Antibody Fv mutations at the interface with a phage gp6-like head-tail connector protein

The starting design was an antibody Fv that sat across helices and adjoining loops of its target, a phage gp6-like head-tail connector protein. All structures and effects described here were computed, with outcomes judged at the predicted interface, and none was measured.

Target: MNAIPTDQGMQHLRADDDDRDYVELLLSAAEDSAAQFMNRRFYADPDLLGEAVLDGTAGVDPIVINPSVRAACLLILGSLYSNREDVVVGAGSTELPLGSRSLLTPYRIGMGV

Starting design: VH: EVQLVESGGGLIQPGGSLRLSCAASGITIRNNAMTWVRQAPGKGLEWVSVIFGNGKTNYADSVKGRFTISRDNSKNTLYLQMSSLRAEDTAVYYCARDLYTFGLDVWGQGTTVTVSS VL: DIQLTQSPSFLSASVGDRVTITCRASQGINDLLAWYQQKPGKAPNLLIYAASILQSGVPSRFSGSGSGTEFTLTISSLQPEDFATYYCQQGYSDPLTFGQGTKLEIK

Folding the sequences together gives this model.
Amino acid sequence: MNAIPTDQGMQHLRADDDDRDYVELLLSAAEDSAAQFMNRRFYADPDLLGEAVLDGTAGVDPIVINPSVRAACLLILGSLYSNREDVVVGAGSTELPLGSRSLLTPYRIGMGV
Amino acid sequence: EVQLVESGGGLIQPGGSLRLSCAASGITIRNNAMTWVRQAPGKGLEWVSVIFGNGKTNYADSVKGRFTISRDNSKNTLYLQMSSLRAEDTAVYYCARDLYTFGLDVWGQGTTVTVSS
Amino acid sequence: DIQLTQSPSFLSASVGDRVTITCRASQGINDLLAWYQQKPGKAPNLLIYAASILQSGVPSRFSGSGSGTEFTLTISSLQPEDFATYYCQQGYSDPLTFGQGTKLEIK
């Protein structure tokens, strides 16, 4: 379950309703990318975060989604939506948009090296 | 770095046609939403047209039916084909990368179109 | 169409001043507002998106706030390079629309 509602992703992209399932899939990928970059999981609200902690699935230092993480996910979503046919793993300029990295960096953990 | 460079502007008579080009480097045109915005002399900014990564297009009512946005992926170039030009189409035309609801983050330098008798 | 009205249309200020420019939307647009700076003869530059998020490379003296129908751009201490025209733009719905602009001049 994504922390960002699919309707928000649809509005952001001005996507057709026919694309709803695809947008939901890409939004999941965008959230996974943000979580991997920050090295932490994030949740829609404190109740969902608390449930994940009790369930043992929250990992280290989980957070509730904030405006910066939300904007970063939407930027990543836009990049993925534009790159439908040619998402190239390892292409530096397309793996994580530069603006999204700046938004996520303050919330990143495990950067001790 | 991302760069957008417009070209193809000039002086044209009313009713004429002109094709604007926007050459991109640092991004792939096919993989981005791209937008044309124009600015008449001494005036504000007016959105003209967008082409999304999936190839869908939209147009401002003032240009619908007269302008066509397109791209050539082999040349990494965005186009605006303008026809049935009118004096009110006189403007500097900018191409820009469109971040959807977050606005236009990279702009070209603009190319000037003047429509007069 | 969503109309954006900026206030003031012209503003005269000195280096070091704090400046506030307002943008009002004709209907609610959530936080989907961007701010641009344009110098004479140049293309606009994106300053702020989503009402309050600074674009990469924009100095921290620029800030944005607001939601719904009322938005502000603030420059906390004007620098010589900040004298320009500023535009707001809504990204809520097509057609995308811009405010009429605010020209900021040196006093």

H: and L: mark the binder's heavy and light chains, and unprefixed residues belong to the target. Numbering is sequential along each chain.

CDR-H3 occupied the centre of the site. H:Phe102 rested against His12, Ala71, Leu74 and Leu75, while H:Thr101 hydrogen-bonded to His12. H:Tyr100 lay against His12, Leu13 and Gly78 and hydrogen-bonded to Ser82. Arg14 contacted H:Phe52 and formed salt bridges with H:Asp98 and L:Asp94. Further out, H:Lys56 paired with Asp16, H:Arg30 paired with Glu85, H:Asn31 bonded to Asn83, and L:Leu32 and L:Tyr92 met Gln11. Each round mutated the best design so far, called the baseline.

Round 1. H:p.Phe52Tyr + H:p.Leu104Phe versus the starting design: in predicted binding, advantage to the variant. H:Tyr52 kept the CDR-H2 ring against Arg14, and neither residue at CDR-H3 position 104 steadily contacted the target. Arg14 exchanged its H:Asp98 salt bridge for hydrogen bonds to the backbones of L:Gly91 and L:Tyr92. This rearrangement may have helped, but neither mutation could be credited alone. Both were carried forward.

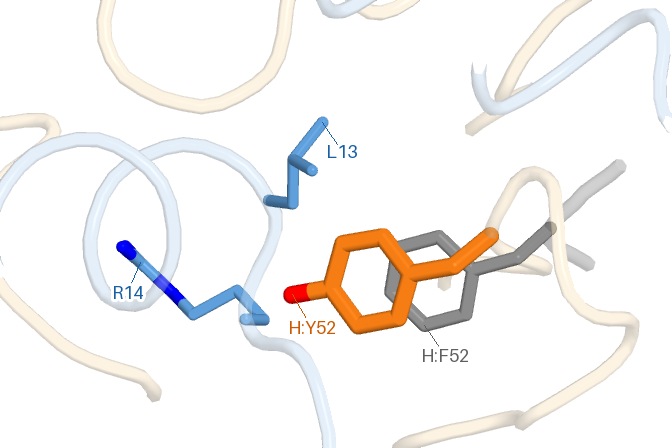
H:p.Phe52Tyr beside Leu13 and Arg14, with the old side chain gray, the new one orange and target residues blue. Each close-up shows one of several predicted models, with close polar atoms joined by dashes; the discussion ignores those that don't recur across predictions.

Round 2. Following H:p.Thr101Ile + L:p.Leu32Arg, the target was predicted to be bound far worse than by the baseline. No reliable pose emerged. Isoleucine lacked the hydroxyl available for bonding to His12, and arginine placed a long, charged chain in CDR-L1 where leucine had grazed Gln11. Either could have been responsible, and both were dropped.

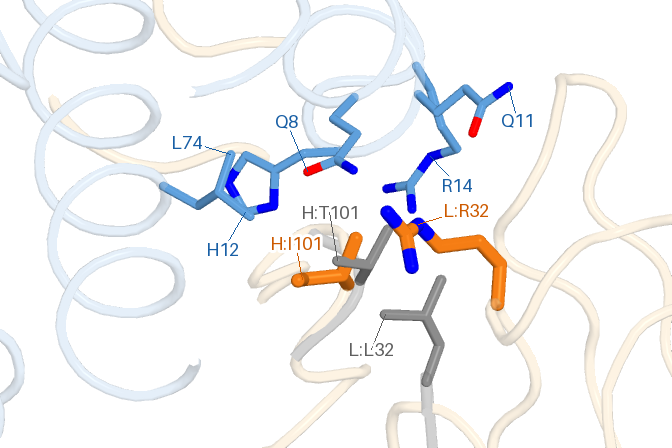
H:p.Thr101Ile + L:p.Leu32Arg with Gln11, His12 and Arg14.

Round 3. Introduced together, H:p.Gly53Asn + H:p.Phe102Ile gave a severely compromised predicted affinity and were discarded. The binder could not be placed with confidence. Isoleucine may have fitted the Ala71, Leu74 and Leu75 patch less well than a flat ring, or asparagine may have strained CDR-H2 near Ser82.

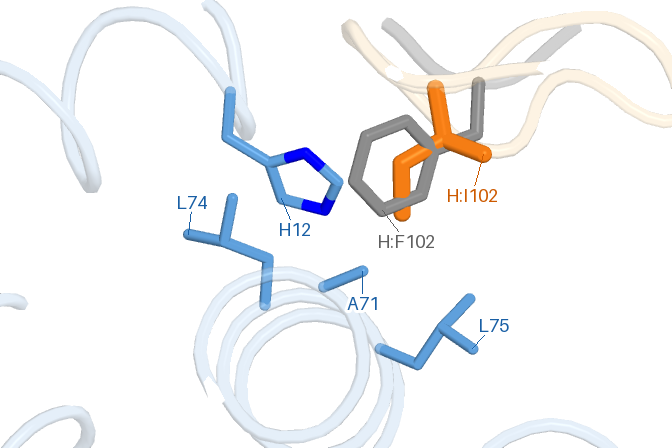
H:p.Phe102Ile with His12, Ala71, Leu74 and Leu75.

Round 4. For L:p.Ser93Trp, the computed call was no real difference. Like serine, the much larger tryptophan only brushed Arg14 from CDR-L3, so its bulk apparently found little to engage. The L:Tyr92 backbone bond to Arg14 disappeared, and the baseline stood.

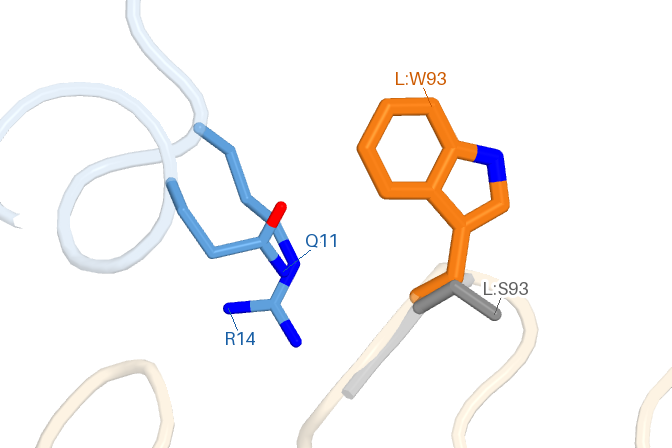
L:p.Ser93Trp with Gln11 and Arg14.

Round 5. With H:p.Asn31Asp, predicted affinity was about maintained. This CDR-H1 residue still lay against Asn83, although its backbone bond to Ser82 was lost, as was that of L:Tyr92 to Arg14. Similar shape may have sufficed at this edge. The mutation was not kept.

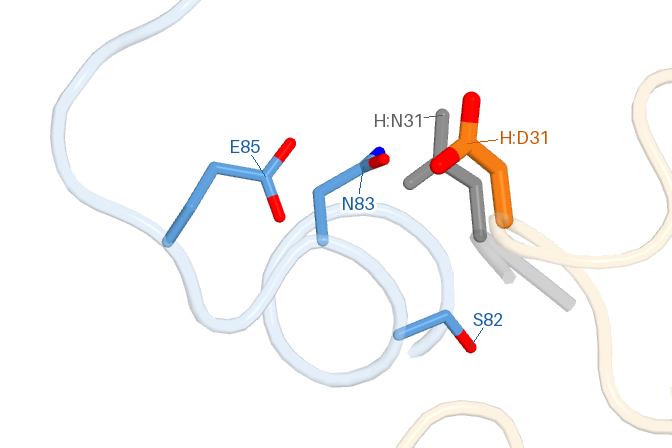
H:p.Asn31Asp with Ser82, Asn83 and Glu85.

Round 6. The L:p.Asp94Ile substitution enhanced predicted affinity and entered the baseline. A CDR-L3 salt bridge with Arg14 gave way to a glancing contact, and L:Tyr92 lost its backbone bond to the same arginine. These losses did not explain the gain. Possibly, shielding the aspartate from water had cost more than its salt bridge returned.

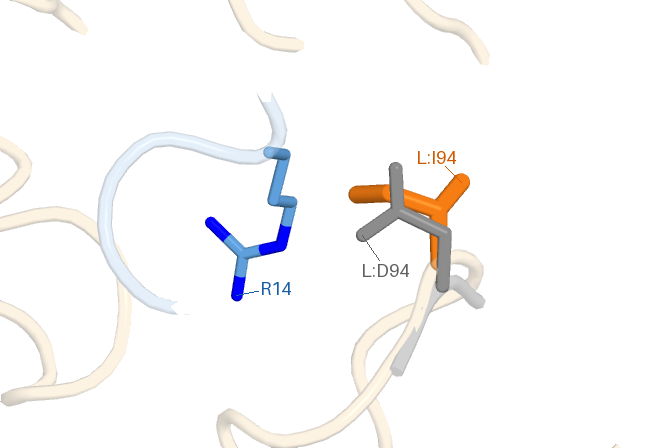
L:p.Asp94Ile beside Arg14.

Round 7. H:p.Arg30Asn + H:p.Asn31Ser versus the baseline: a tie in predicted binding, so neither was retained. H:Arg30 by now only skimmed Ser82, as did its replacement. H:Ser31 traded packing against Asn83 for a hydrogen bond to it, again suggesting a tolerant CDR-H1 edge.

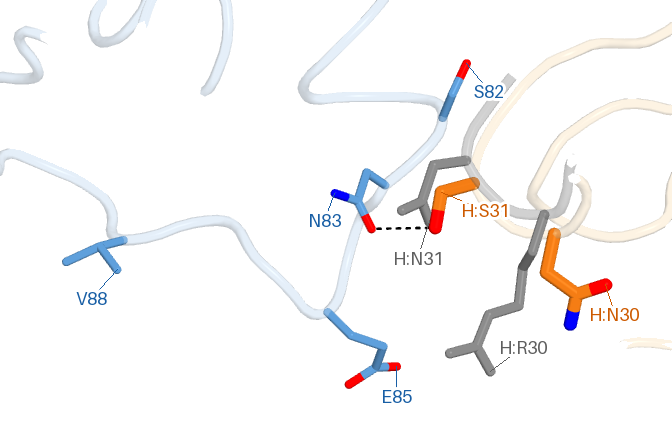
H:p.Arg30Asn + H:p.Asn31Ser with Ser82, Asn83, Glu85 and Val88.

Round 8. Following L:p.Ile94Gln, the target was expected to be bound about as well as by the baseline. Glutamine made fuller contact with Arg14, and the L:Tyr92 backbone bond returned. Since a polar residue matched a hydrophobic one, absence of the negative charge seemed more important than hydrophobicity. Isoleucine stayed.

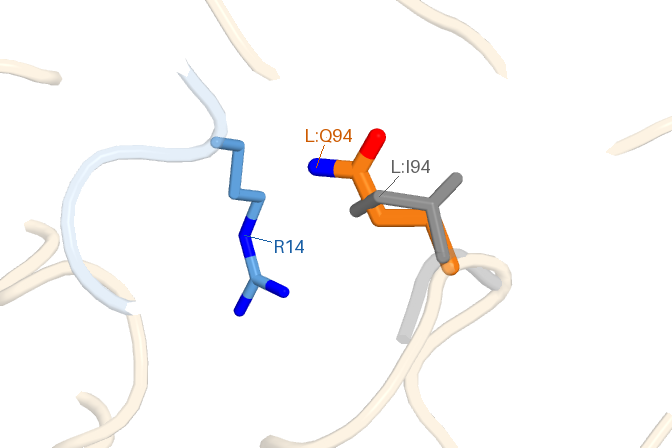
L:p.Ile94Gln beside Arg14.

Round 9. Introduced into CDR-H3, H:p.Phe102His gave a greatly compromised predicted affinity and was rejected. Histidine still met His12, Ala71 and Leu74 but no longer packed against Leu75. Its smaller, more polar ring was probably a poor match for this largely hydrophobic helical surface.

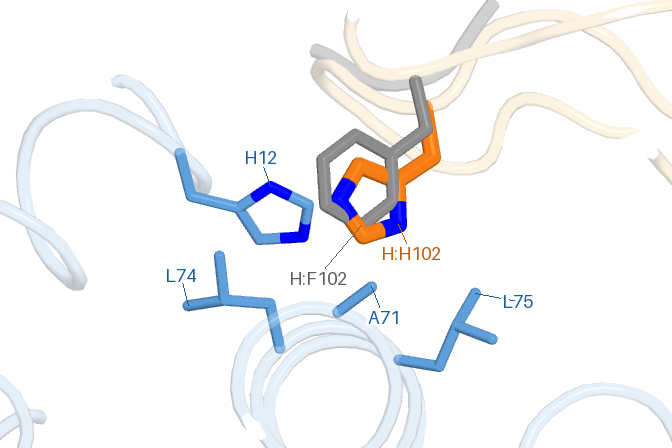
H:p.Phe102His with His12, Ala71, Leu74 and Leu75.

Round 10. For H:p.Lys56Glu, the computed call was far worse, and no dependable pose was found. The CDR-H2 lysine had formed a salt bridge with Asp16, so reversing its charge likely turned attraction into repulsion. Lysine was retained.

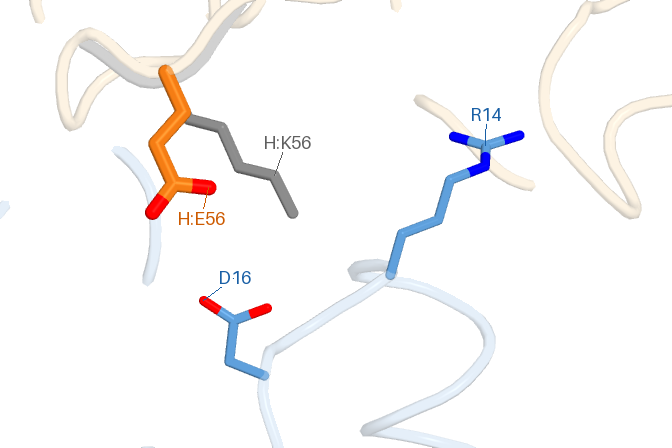
H:p.Lys56Glu, laid onto the earlier design's pose, with Arg14 and Asp16.

Round 11. With H:p.Phe102Tyr + L:p.Ile94Asp, predicted affinity worsened, and the baseline stood. Tyrosine kept phenylalanine's contacts, aspartate restored its Arg14 salt bridge, H:Tyr52 settled against Arg14, and H:Asn54 gained packing and a hydrogen bond with Tyr81. The added contacts did not account for the decline. Because the pair also undid round 6, tyrosine's own effect remained unresolved.

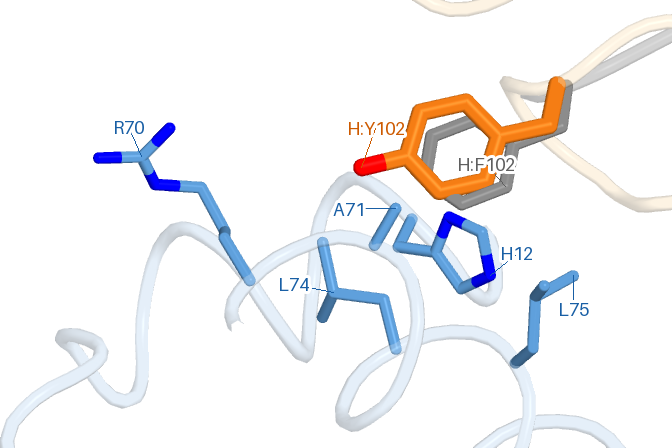
H:p.Phe102Tyr with His12, Arg70, Ala71, Leu74 and Leu75.

Round 12. The H:p.Thr101Ser substitution enhanced predicted affinity and was carried forward. Serine preserved the hydrogen bond and packing with His12 and added a backbone-to-backbone bond to it. H:Asp98 regained its Arg14 salt bridge, H:Lys56 bonded to the Arg14 backbone, and H:Tyr100 reached Tyr81, while L:Gly91 lost its bond to Arg14. Removing a methyl group while keeping the hydroxyl may have let CDR-H3 sit closer.

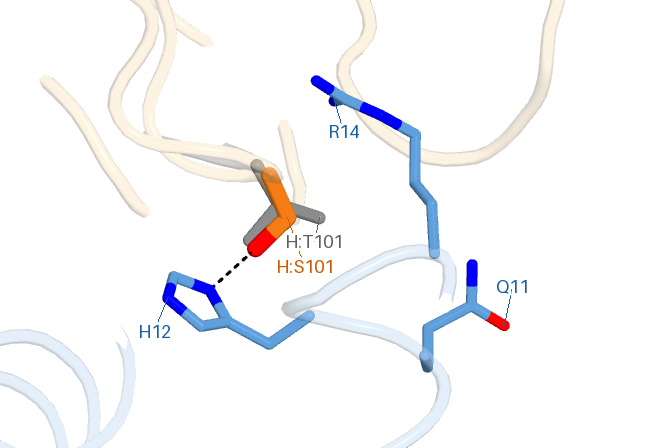
H:p.Thr101Ser with Gln11, His12 and Arg14.

Round 13. H:p.Asn54Lys versus the baseline: a tie in modelled binding. Lysine lay against Arg84, whereas the CDR-H2 asparagine had only grazed it and Tyr81. Arg14 recovered its L:Gly91 bond but lost its polar links to H:Lys56, H:Asp98 and H:Tyr100. Gains and losses may have cancelled, and asparagine stayed.

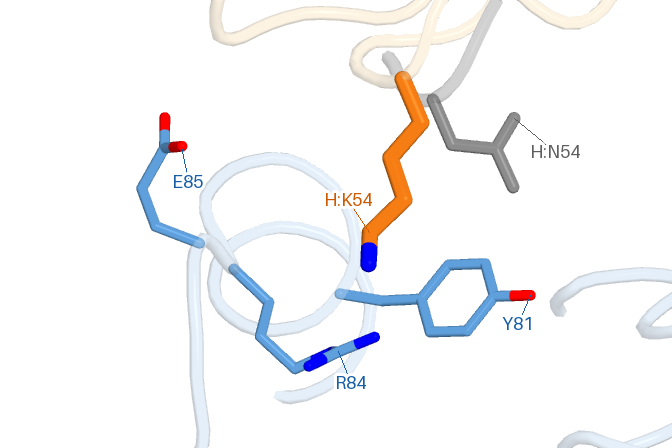
H:p.Asn54Lys with Tyr81, Arg84 and Glu85.

Round 14. Following H:p.Ala33Tyr + L:p.Asp31Asn, the target was predicted to be bound about as well as before. In CDR-H1, where alanine had brushed Ser82, tyrosine rested on Leu13 and bonded to its backbone. CDR-L1 meanwhile lost its salt bridge with Arg70. H:Leu99 gained contact with Leu75 and Leu98, H:Tyr100 exchanged Tyr81 packing for a bond to the Gly78 backbone, and H:Lys56 released the Arg14 backbone. The mutations possibly offset each other, and neither was kept.

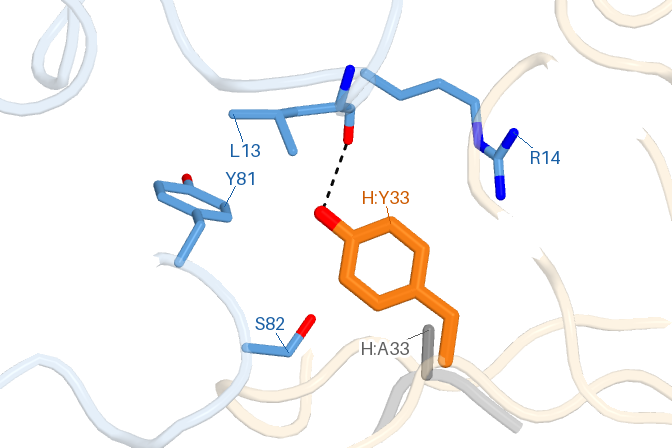
H:p.Ala33Tyr with Leu13, Arg14, Tyr81 and Ser82.

Round 15. Introduced into the framework, L:p.Tyr49Pro gave a compromised predicted affinity and was dropped. Tyrosine had lightly touched Ala71, Leu75 and Leu103, whereas proline made no lasting contact. L:Leu32 lost its packing with Gln11, although L:Ser56 gained a hydrogen bond to Ser102. Proline may have uncovered the rim of the hydrophobic patch or distorted the backbone leading into CDR-L2.

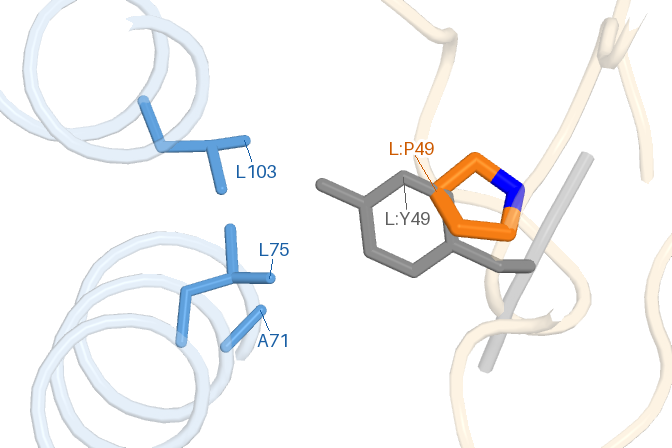
L:p.Tyr49Pro with Ala71, Leu75 and Leu103.

Round 16. For H:p.Asp98Phe, the computed call was far worse, with no trustworthy pose, and the baseline stood. A bulky, uncharged ring replaced the salt-bridge partner of Arg14. Since round 1 had improved despite losing that bridge, crowding at the base of CDR-H3 may also have mattered.

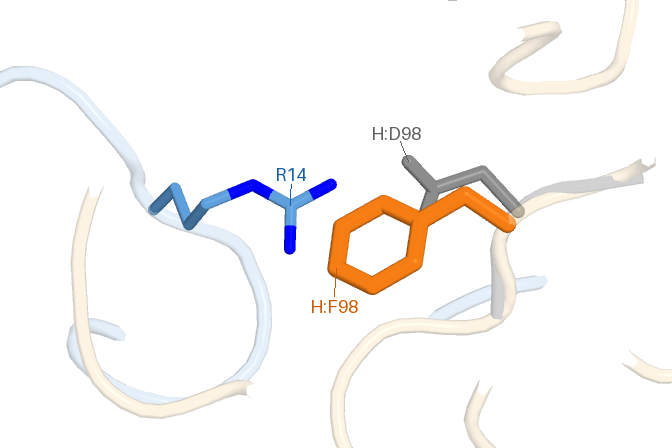
H:p.Asp98Phe, laid onto the earlier design's pose, beside Arg14.

The best design overall came from round 12 and carried H:p.Phe52Tyr + H:p.Thr101Ser + H:p.Leu104Phe + L:p.Asp94Ile. Its predicted binding was far better than that of the starting design, and its interface was modelled with confidence.

Final design: VH: EVQLVESGGGLIQPGGSLRLSCAASGITIRNNAMTWVRQAPGKGLEWVSVIYGNGKTNYADSVKGRFTISRDNSKNTLYLQMSSLRAEDTAVYYCARDLYSFGFDVWGQGTTVTVSS VL: DIQLTQSPSFLSASVGDRVTITCRASQGINDLLAWYQQKPGKAPNLLIYAASILQSGVPSRFSGSGSGTEFTLTISSLQPEDFATYYCQQGYSIPLTFGQGTKLEIK

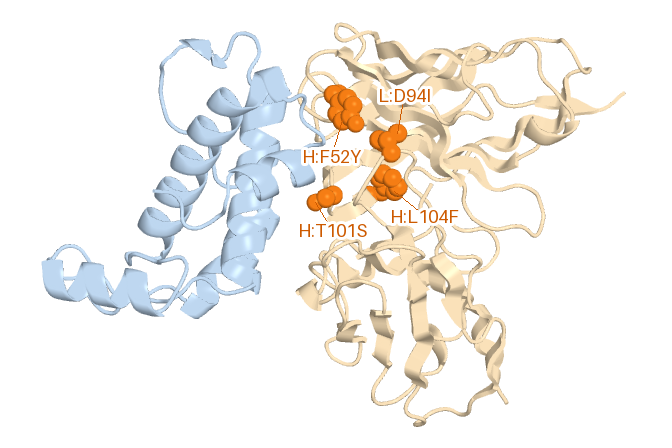
The final complex, with the target pale blue, the binder pale orange and side chains that differ from the start as orange spheres.

Taken together, the predictions favored an interface carried by CDR-H3: a nonpolar aromatic ring at H:102 against Ala71, Leu74 and Leu75, a small hydroxyl side chain at H:101 beside His12, and aspartate at H:98 near Arg14. H:Tyr100 made broad contact but was never varied. Around this core, they favored a positive charge at H:56 facing Asp16, an uncharged residue at L:94, and H:Tyr52 with H:Phe104, tested only as a pair. Substitutions at H:30, H:31, H:54 and L:93 offered little. The predictions argued against histidine at H:102, phenylalanine at H:98, acidic residues at H:56 or L:94, and proline at L:49. Isoleucine at H:101 or H:102 was also suspect, although each was tried only alongside another mutation.